# Mutating a minibinder against a reverse transcriptase-like protein

The target was a reverse transcriptase-like protein from the Terrabacteria group.

Target sequence: MKPLEVFTSTAFRDRKAGVGIVIRSSGQTVRVVRRPVGAHSRAEAAYRALLHGVWKARGTGARQIRVYSDNPDIVDQLTGRSEVPAELVGLYLQTRAILNAYRWSAVEHLPRERNAEAALAAFEALDQEASEPDLEMDDLDTLPLFSTSSTTR

Starting binder sequence: MDEEEEEELFEEIEENMKKILIEMLRKRSKRRKGGDEDEQRRELERLLKQLPPYAREFREELFKD

All structures were computer models of the complex, and all outcomes were predicted from them rather than measured.

## 1. N16A+M17L

N16A+M17L scored far below the starting design, which served as the reference until a candidate surpassed it. In the binder's first helix, N16 had lain against target A97 and hydrogen-bonded to its backbone, while M17 had packed against target L93, Q94 and A97. The mutant could not be placed reliably on the target. Losing the amide or replacing flexible methionine with branched leucine may have spoiled the fit.

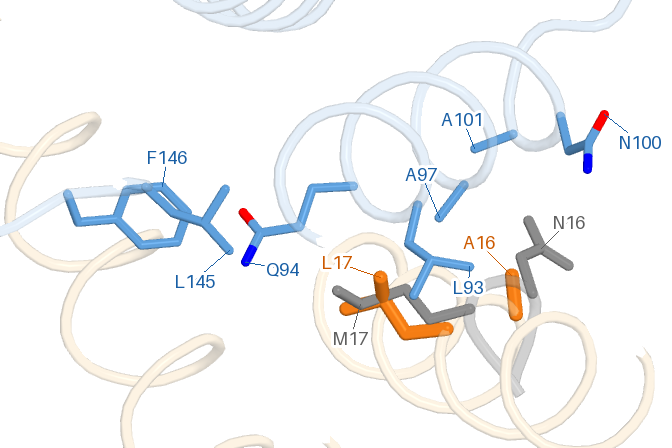
N16A+M17L, with old side chains in gray, new ones in orange, and target residues including L93, Q94 and A97 in blue. Dashes in these pictures mark polar contacts in a single prediction; a bond that most other predictions lack is treated as absent in the text.

## 2. E14A+I20A

E14A+I20A, also in the first helix, was predicted to impair binding and was dropped. Binder E14 had lacked a steady partner, and A14 only grazed target P144. Binder I20 had covered target L93, R96 and A97, whereas A20 scarcely reached the first two. Lost hydrophobic packing seemed the likelier cause, despite a new contact between binder N16 and target N100, but neither mutation was tested alone.

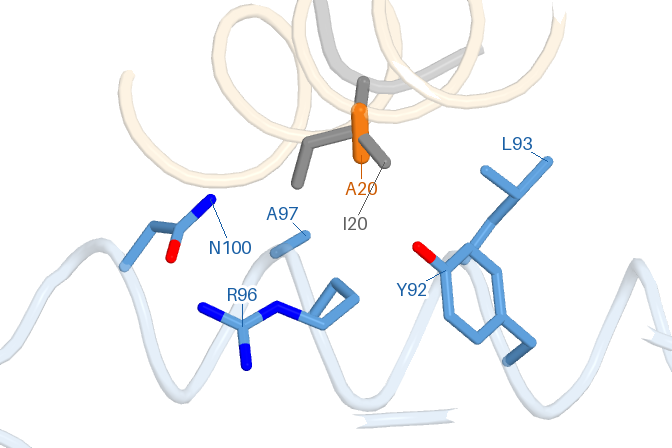
I20A beside target L93, R96 and A97.

## 3. Q40A

Q40A was predicted to be neutral, so the reference stayed. Neither glutamine nor alanine at this second-helix position made lasting contact with the target, which probably left little to gain or lose.

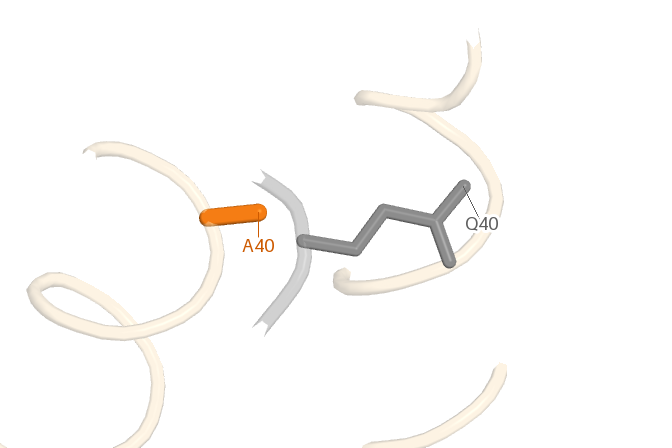
Q40A, with the old binder overlaid on the new pose and no target residue near enough to draw.

## 4. E12D+I20V

With E12D+I20V, the modelled interaction got much weaker, and the candidate was discarded. Binder E12 had rested on target A101, and I20 on the target patch around L93. Each mutation kept the side chain's character but removed a carbon, so reach may have mattered. No dependable pose emerged to show which shortening was responsible.

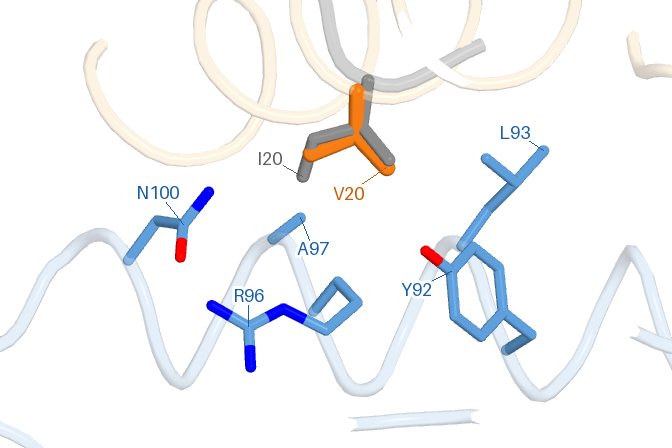
I20V near target Y92, L93, R96 and A97.

## 5. F10L+N16F

F10L+N16F was expected to reduce affinity sharply and was rejected. Binder F10, in the first helix, had packed against target W55 and P144, and leucine offered no aromatic ring. Phenylalanine at binder position 16 added bulk and could not supply asparagine's hydrogen bond to target A97. Either change could have explained why the model found no convincing placement.

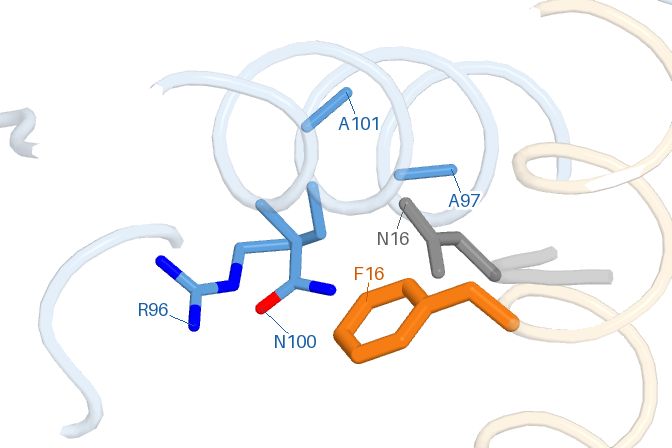
N16F near target R96, A97, N100 and A101.

## 6. M24L+Y54W

M24L+Y54W scored about level with the reference and was not kept. In the first helix, binder M24 had contacted target V89 and Y92, while L24 retained only Y92. In the second, binder Y54 had brushed target G90 and L93, while W54 had no steady partner. The lost contacts apparently mattered little in this pose.

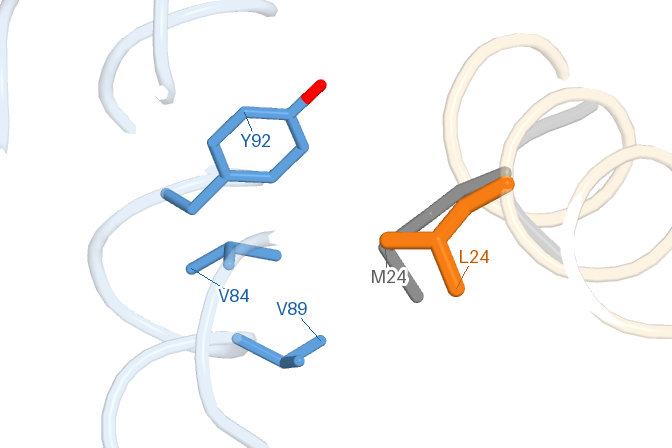
M24L with target V84, V89 and Y92.

## 7. I13V+L51Y

I13V+L51Y left predicted binding essentially unchanged, and the reference stood. Binder V13 kept isoleucine's contact with target I98 and added A97 and L145. In the second helix, binder L51 had touched target V89; Y51 instead met G90 and L93, hydrogen-bonding to the G90 backbone. As the pose moved, binder R28 lost its packing on target E83 and its bond to V84, so gains and losses may have cancelled.

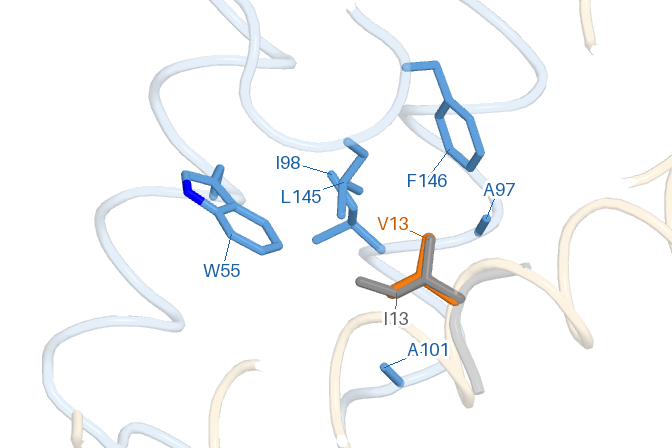
I13V among target W55, A97, I98 and L145.

## 8. E6K

E6K was expected to have little effect on affinity and was not carried forward. Early in the first helix, binder E6 had no stable contact, whereas K6 formed a salt bridge with target D139. Exposed charge pairs often barely repay the cost of shedding water, which may have applied here.

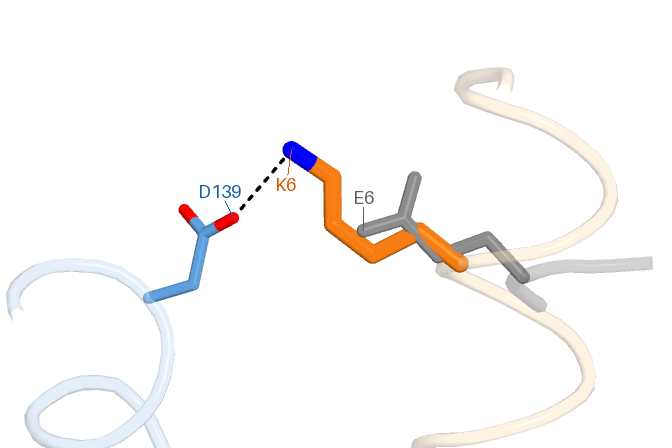
E6K beside target D139.

## 9. R28T

R28T was predicted to improve binding greatly and became the reference. Late in the first helix, binder R28 had formed a salt bridge with target E83 and a hydrogen bond to the V84 backbone. T28 made no steady contact.

The binder repositioned: its Q40 now bonded to the target V84 backbone and its N16 met target N100, although its E37 approached the like-charged target E83 and some packing on target V89 and I98 disappeared. The long arginine may have held the binder in a less favorable pose, despite its attractive local contacts.

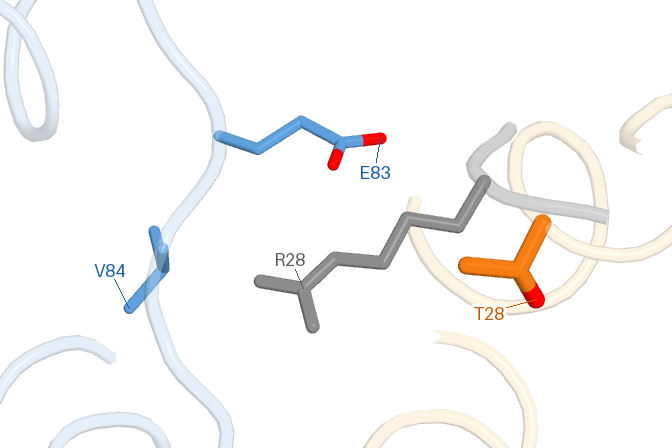
R28T with target E83 and V84.

## 10. M24L

M24L, now on the R28T background, scored far below the reference and was dropped. Leucine still contacted target Y92, but the binder shifted, losing the bond from its Y54 to target G90 and the packing of its F58 on target Q94. The same mutation had been tolerated in candidate 6, suggesting that its cost depended on the pose or the accompanying mutations.

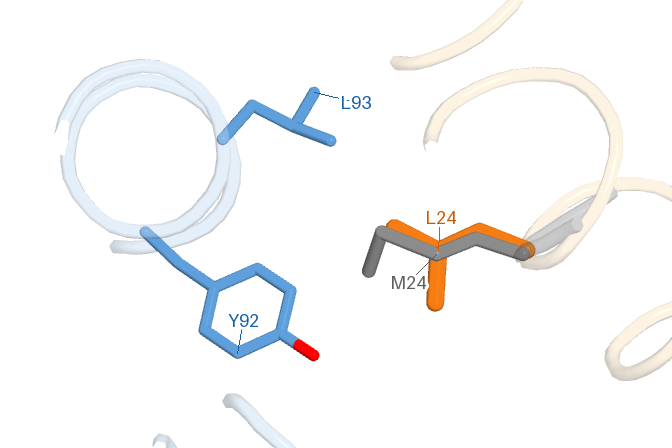
M24L near target Y92 and L93, with the old binder overlaid on the new pose.

## 11. L21A

L21A was predicted to be strongly deleterious, so leucine stayed. Both residues at this first-helix position touched target L93, but with alanine the pose changed. Binder E23 lost its salt bridge to target R96, and binder Y54 its hydrogen bonds to target G90 and Q94. Leucine's bulk may have acted as a spacer that aligned these polar groups.

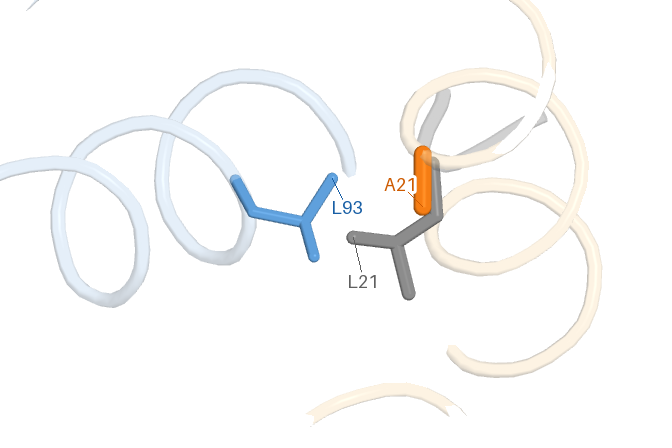
L21A beside target L93, with the old binder superimposed on the new pose.

## 12. Y54W

Y54W made the modelled interaction much weaker and was rejected. In the reference, binder Y54 hydrogen-bonded to target Q94 and the G90 backbone. Tryptophan, larger and without a hydroxyl, found no steady contact, and the salt bridge from binder E23 to target R96 also broke. Tyrosine had hardly engaged the target in the starting pose, which could explain the milder result for candidate 6.

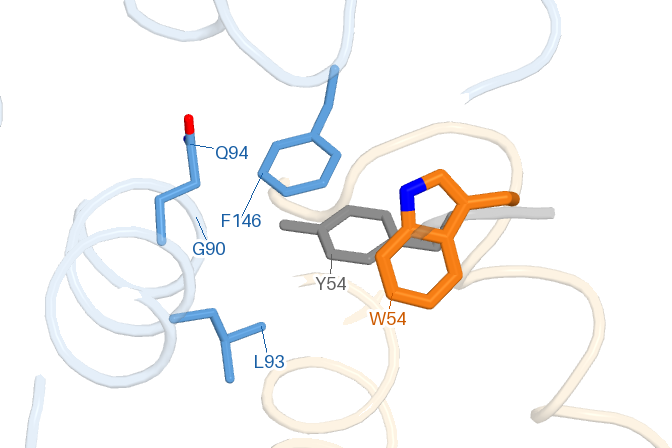
Y54W near target G90, L93 and Q94.

## 13. E43Y

E43Y was expected to reduce affinity greatly and was set aside. Binder E43, in the second helix, had skimmed target A86, and Y43 only skimmed V84 and A86. In the altered pose, binder I20 left target A97 and binder E23 lost its pairing with target R96. The ring seemed to disturb the interface without earning firm packing of its own.

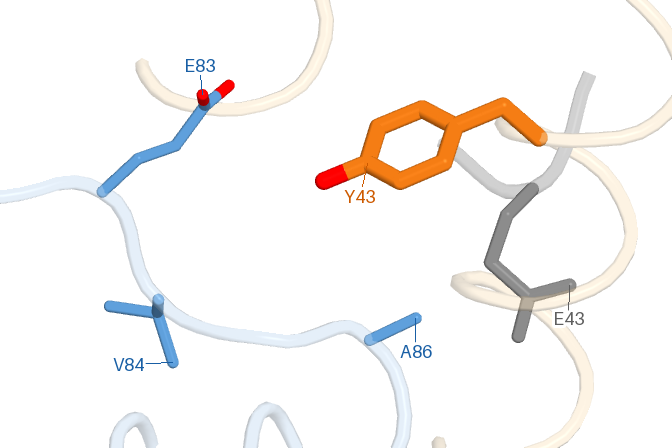
E43Y near target E83, V84 and A86, with the old binder overlaid on the new pose.

## 14. E12Q

E12Q scored far below the reference, which was retained. Glutamine lay against target A101 just as glutamate had, yet the binder moved and its E23 and Y54 lost their polar links to target R96, G90 and Q94. The local contacts did not explain why removing this charge had such an effect.

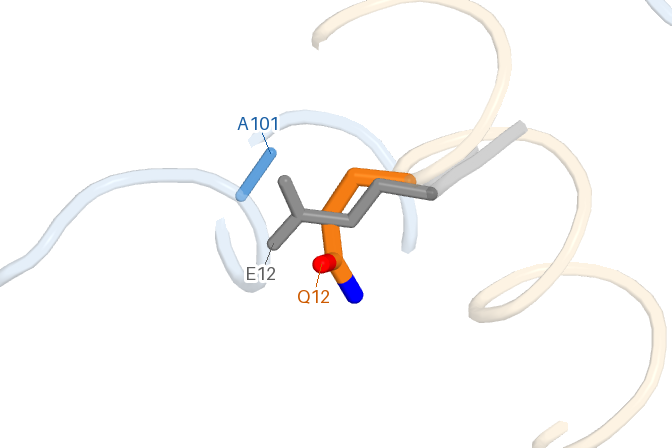
E12Q beside target A101, with the old binder superimposed on the new pose.

## 15. E37D+E43F

E37D+E43F, both in the second helix, was expected to enhance affinity and became the reference. Binder E37 had sat near target E83, whereas the shorter D37 made no steady contact, plausibly easing repulsion. Binder F43 packed against target V89, a hydrophobic partner suited to its ring.

With the pose adjusted, binder M24 regained target V89 and binder D65 formed a salt bridge with target R35, while hydrogen bonds to the target V84 and G90 backbones were lost. Lacking tyrosine's hydroxyl may have let F43 settle where Y43 had not, but neither mutation could be credited alone.

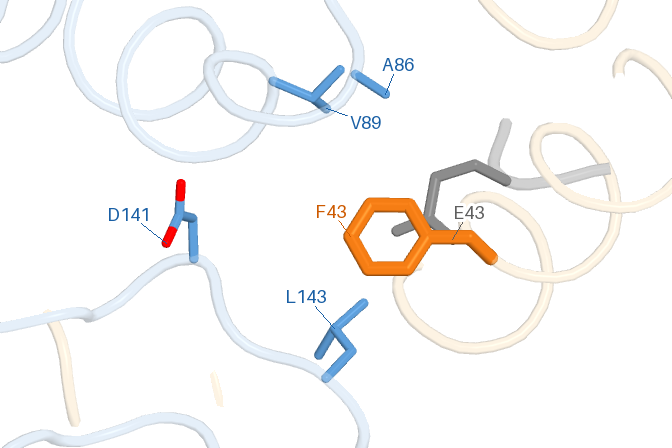
E43F with target A86, V89, D141 and L143.

## 16. L21A+L62F

L21A+L62F was predicted to impair binding severely and was discarded. Late in the second helix, binder L62 had packed against target W55 and hydrogen-bonded to it through its own backbone; F62 did neither. Binder A21 still touched target L93, but binder Y54 again lost its bond to target Q94. Because L21A alone had been damaging earlier, the share due to L62F remained uncertain.

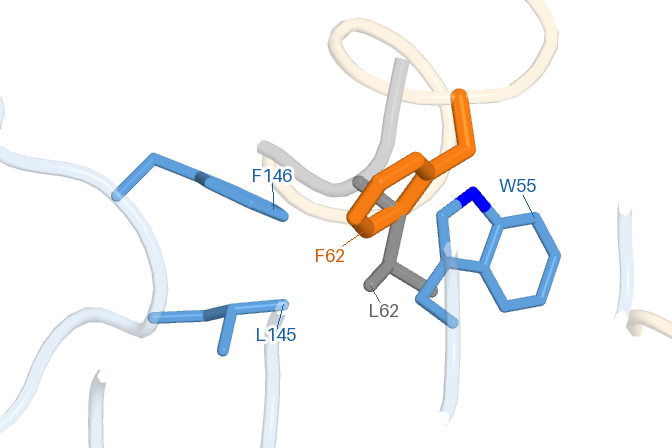
L62F near target W55, L145 and F146, with the old binder overlaid on the new pose.

## The final design and what the predictions favored

The best design was candidate 15, carrying R28T+E37D+E43F. It scored far above the start, with a confidently modelled interface.

Final binder sequence: MDEEEEEELFEEIEENMKKILIEMLRKTSKRRKGGDDDEQRRFLERLLKQLPPYAREFREELFKD

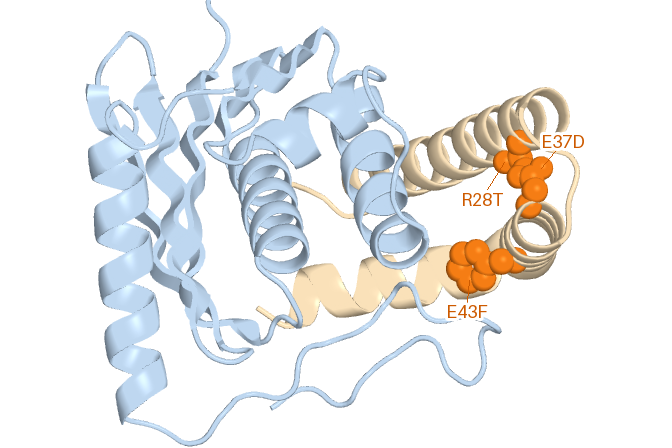
The final complex, with the target pale blue, the binder pale orange, and side chains that differ from the start as orange spheres.

The predictions favored substantial hydrophobic side chains against the target's helices. Binder M17, I20 and L21 gathered around target L93, binder M24 and F43 met target V89, and binder F58 lay against target L51, Q94 and I98. Binder L9, F10, L62 and F63 surrounded target W55.

Favored polar partners bordered this packing: binder N16 for the target A97 backbone, Y54 for target Q94, acidic E23 and D65 for target R96 and R35, and basic R31 for target E83. The models also preferred glutamate at binder position 12, threonine over arginine at 28, and aspartate at 37 together with phenylalanine at 43.

They disfavored candidates that shrank binder I20 or L21 or replaced N16 and, once R28T was present, those with M24L, Y54W, E43Y or E12Q. An extra salt bridge alone brought no predicted gain, while small substitutions that displaced the binder and broke distant polar contacts could carry a large predicted cost.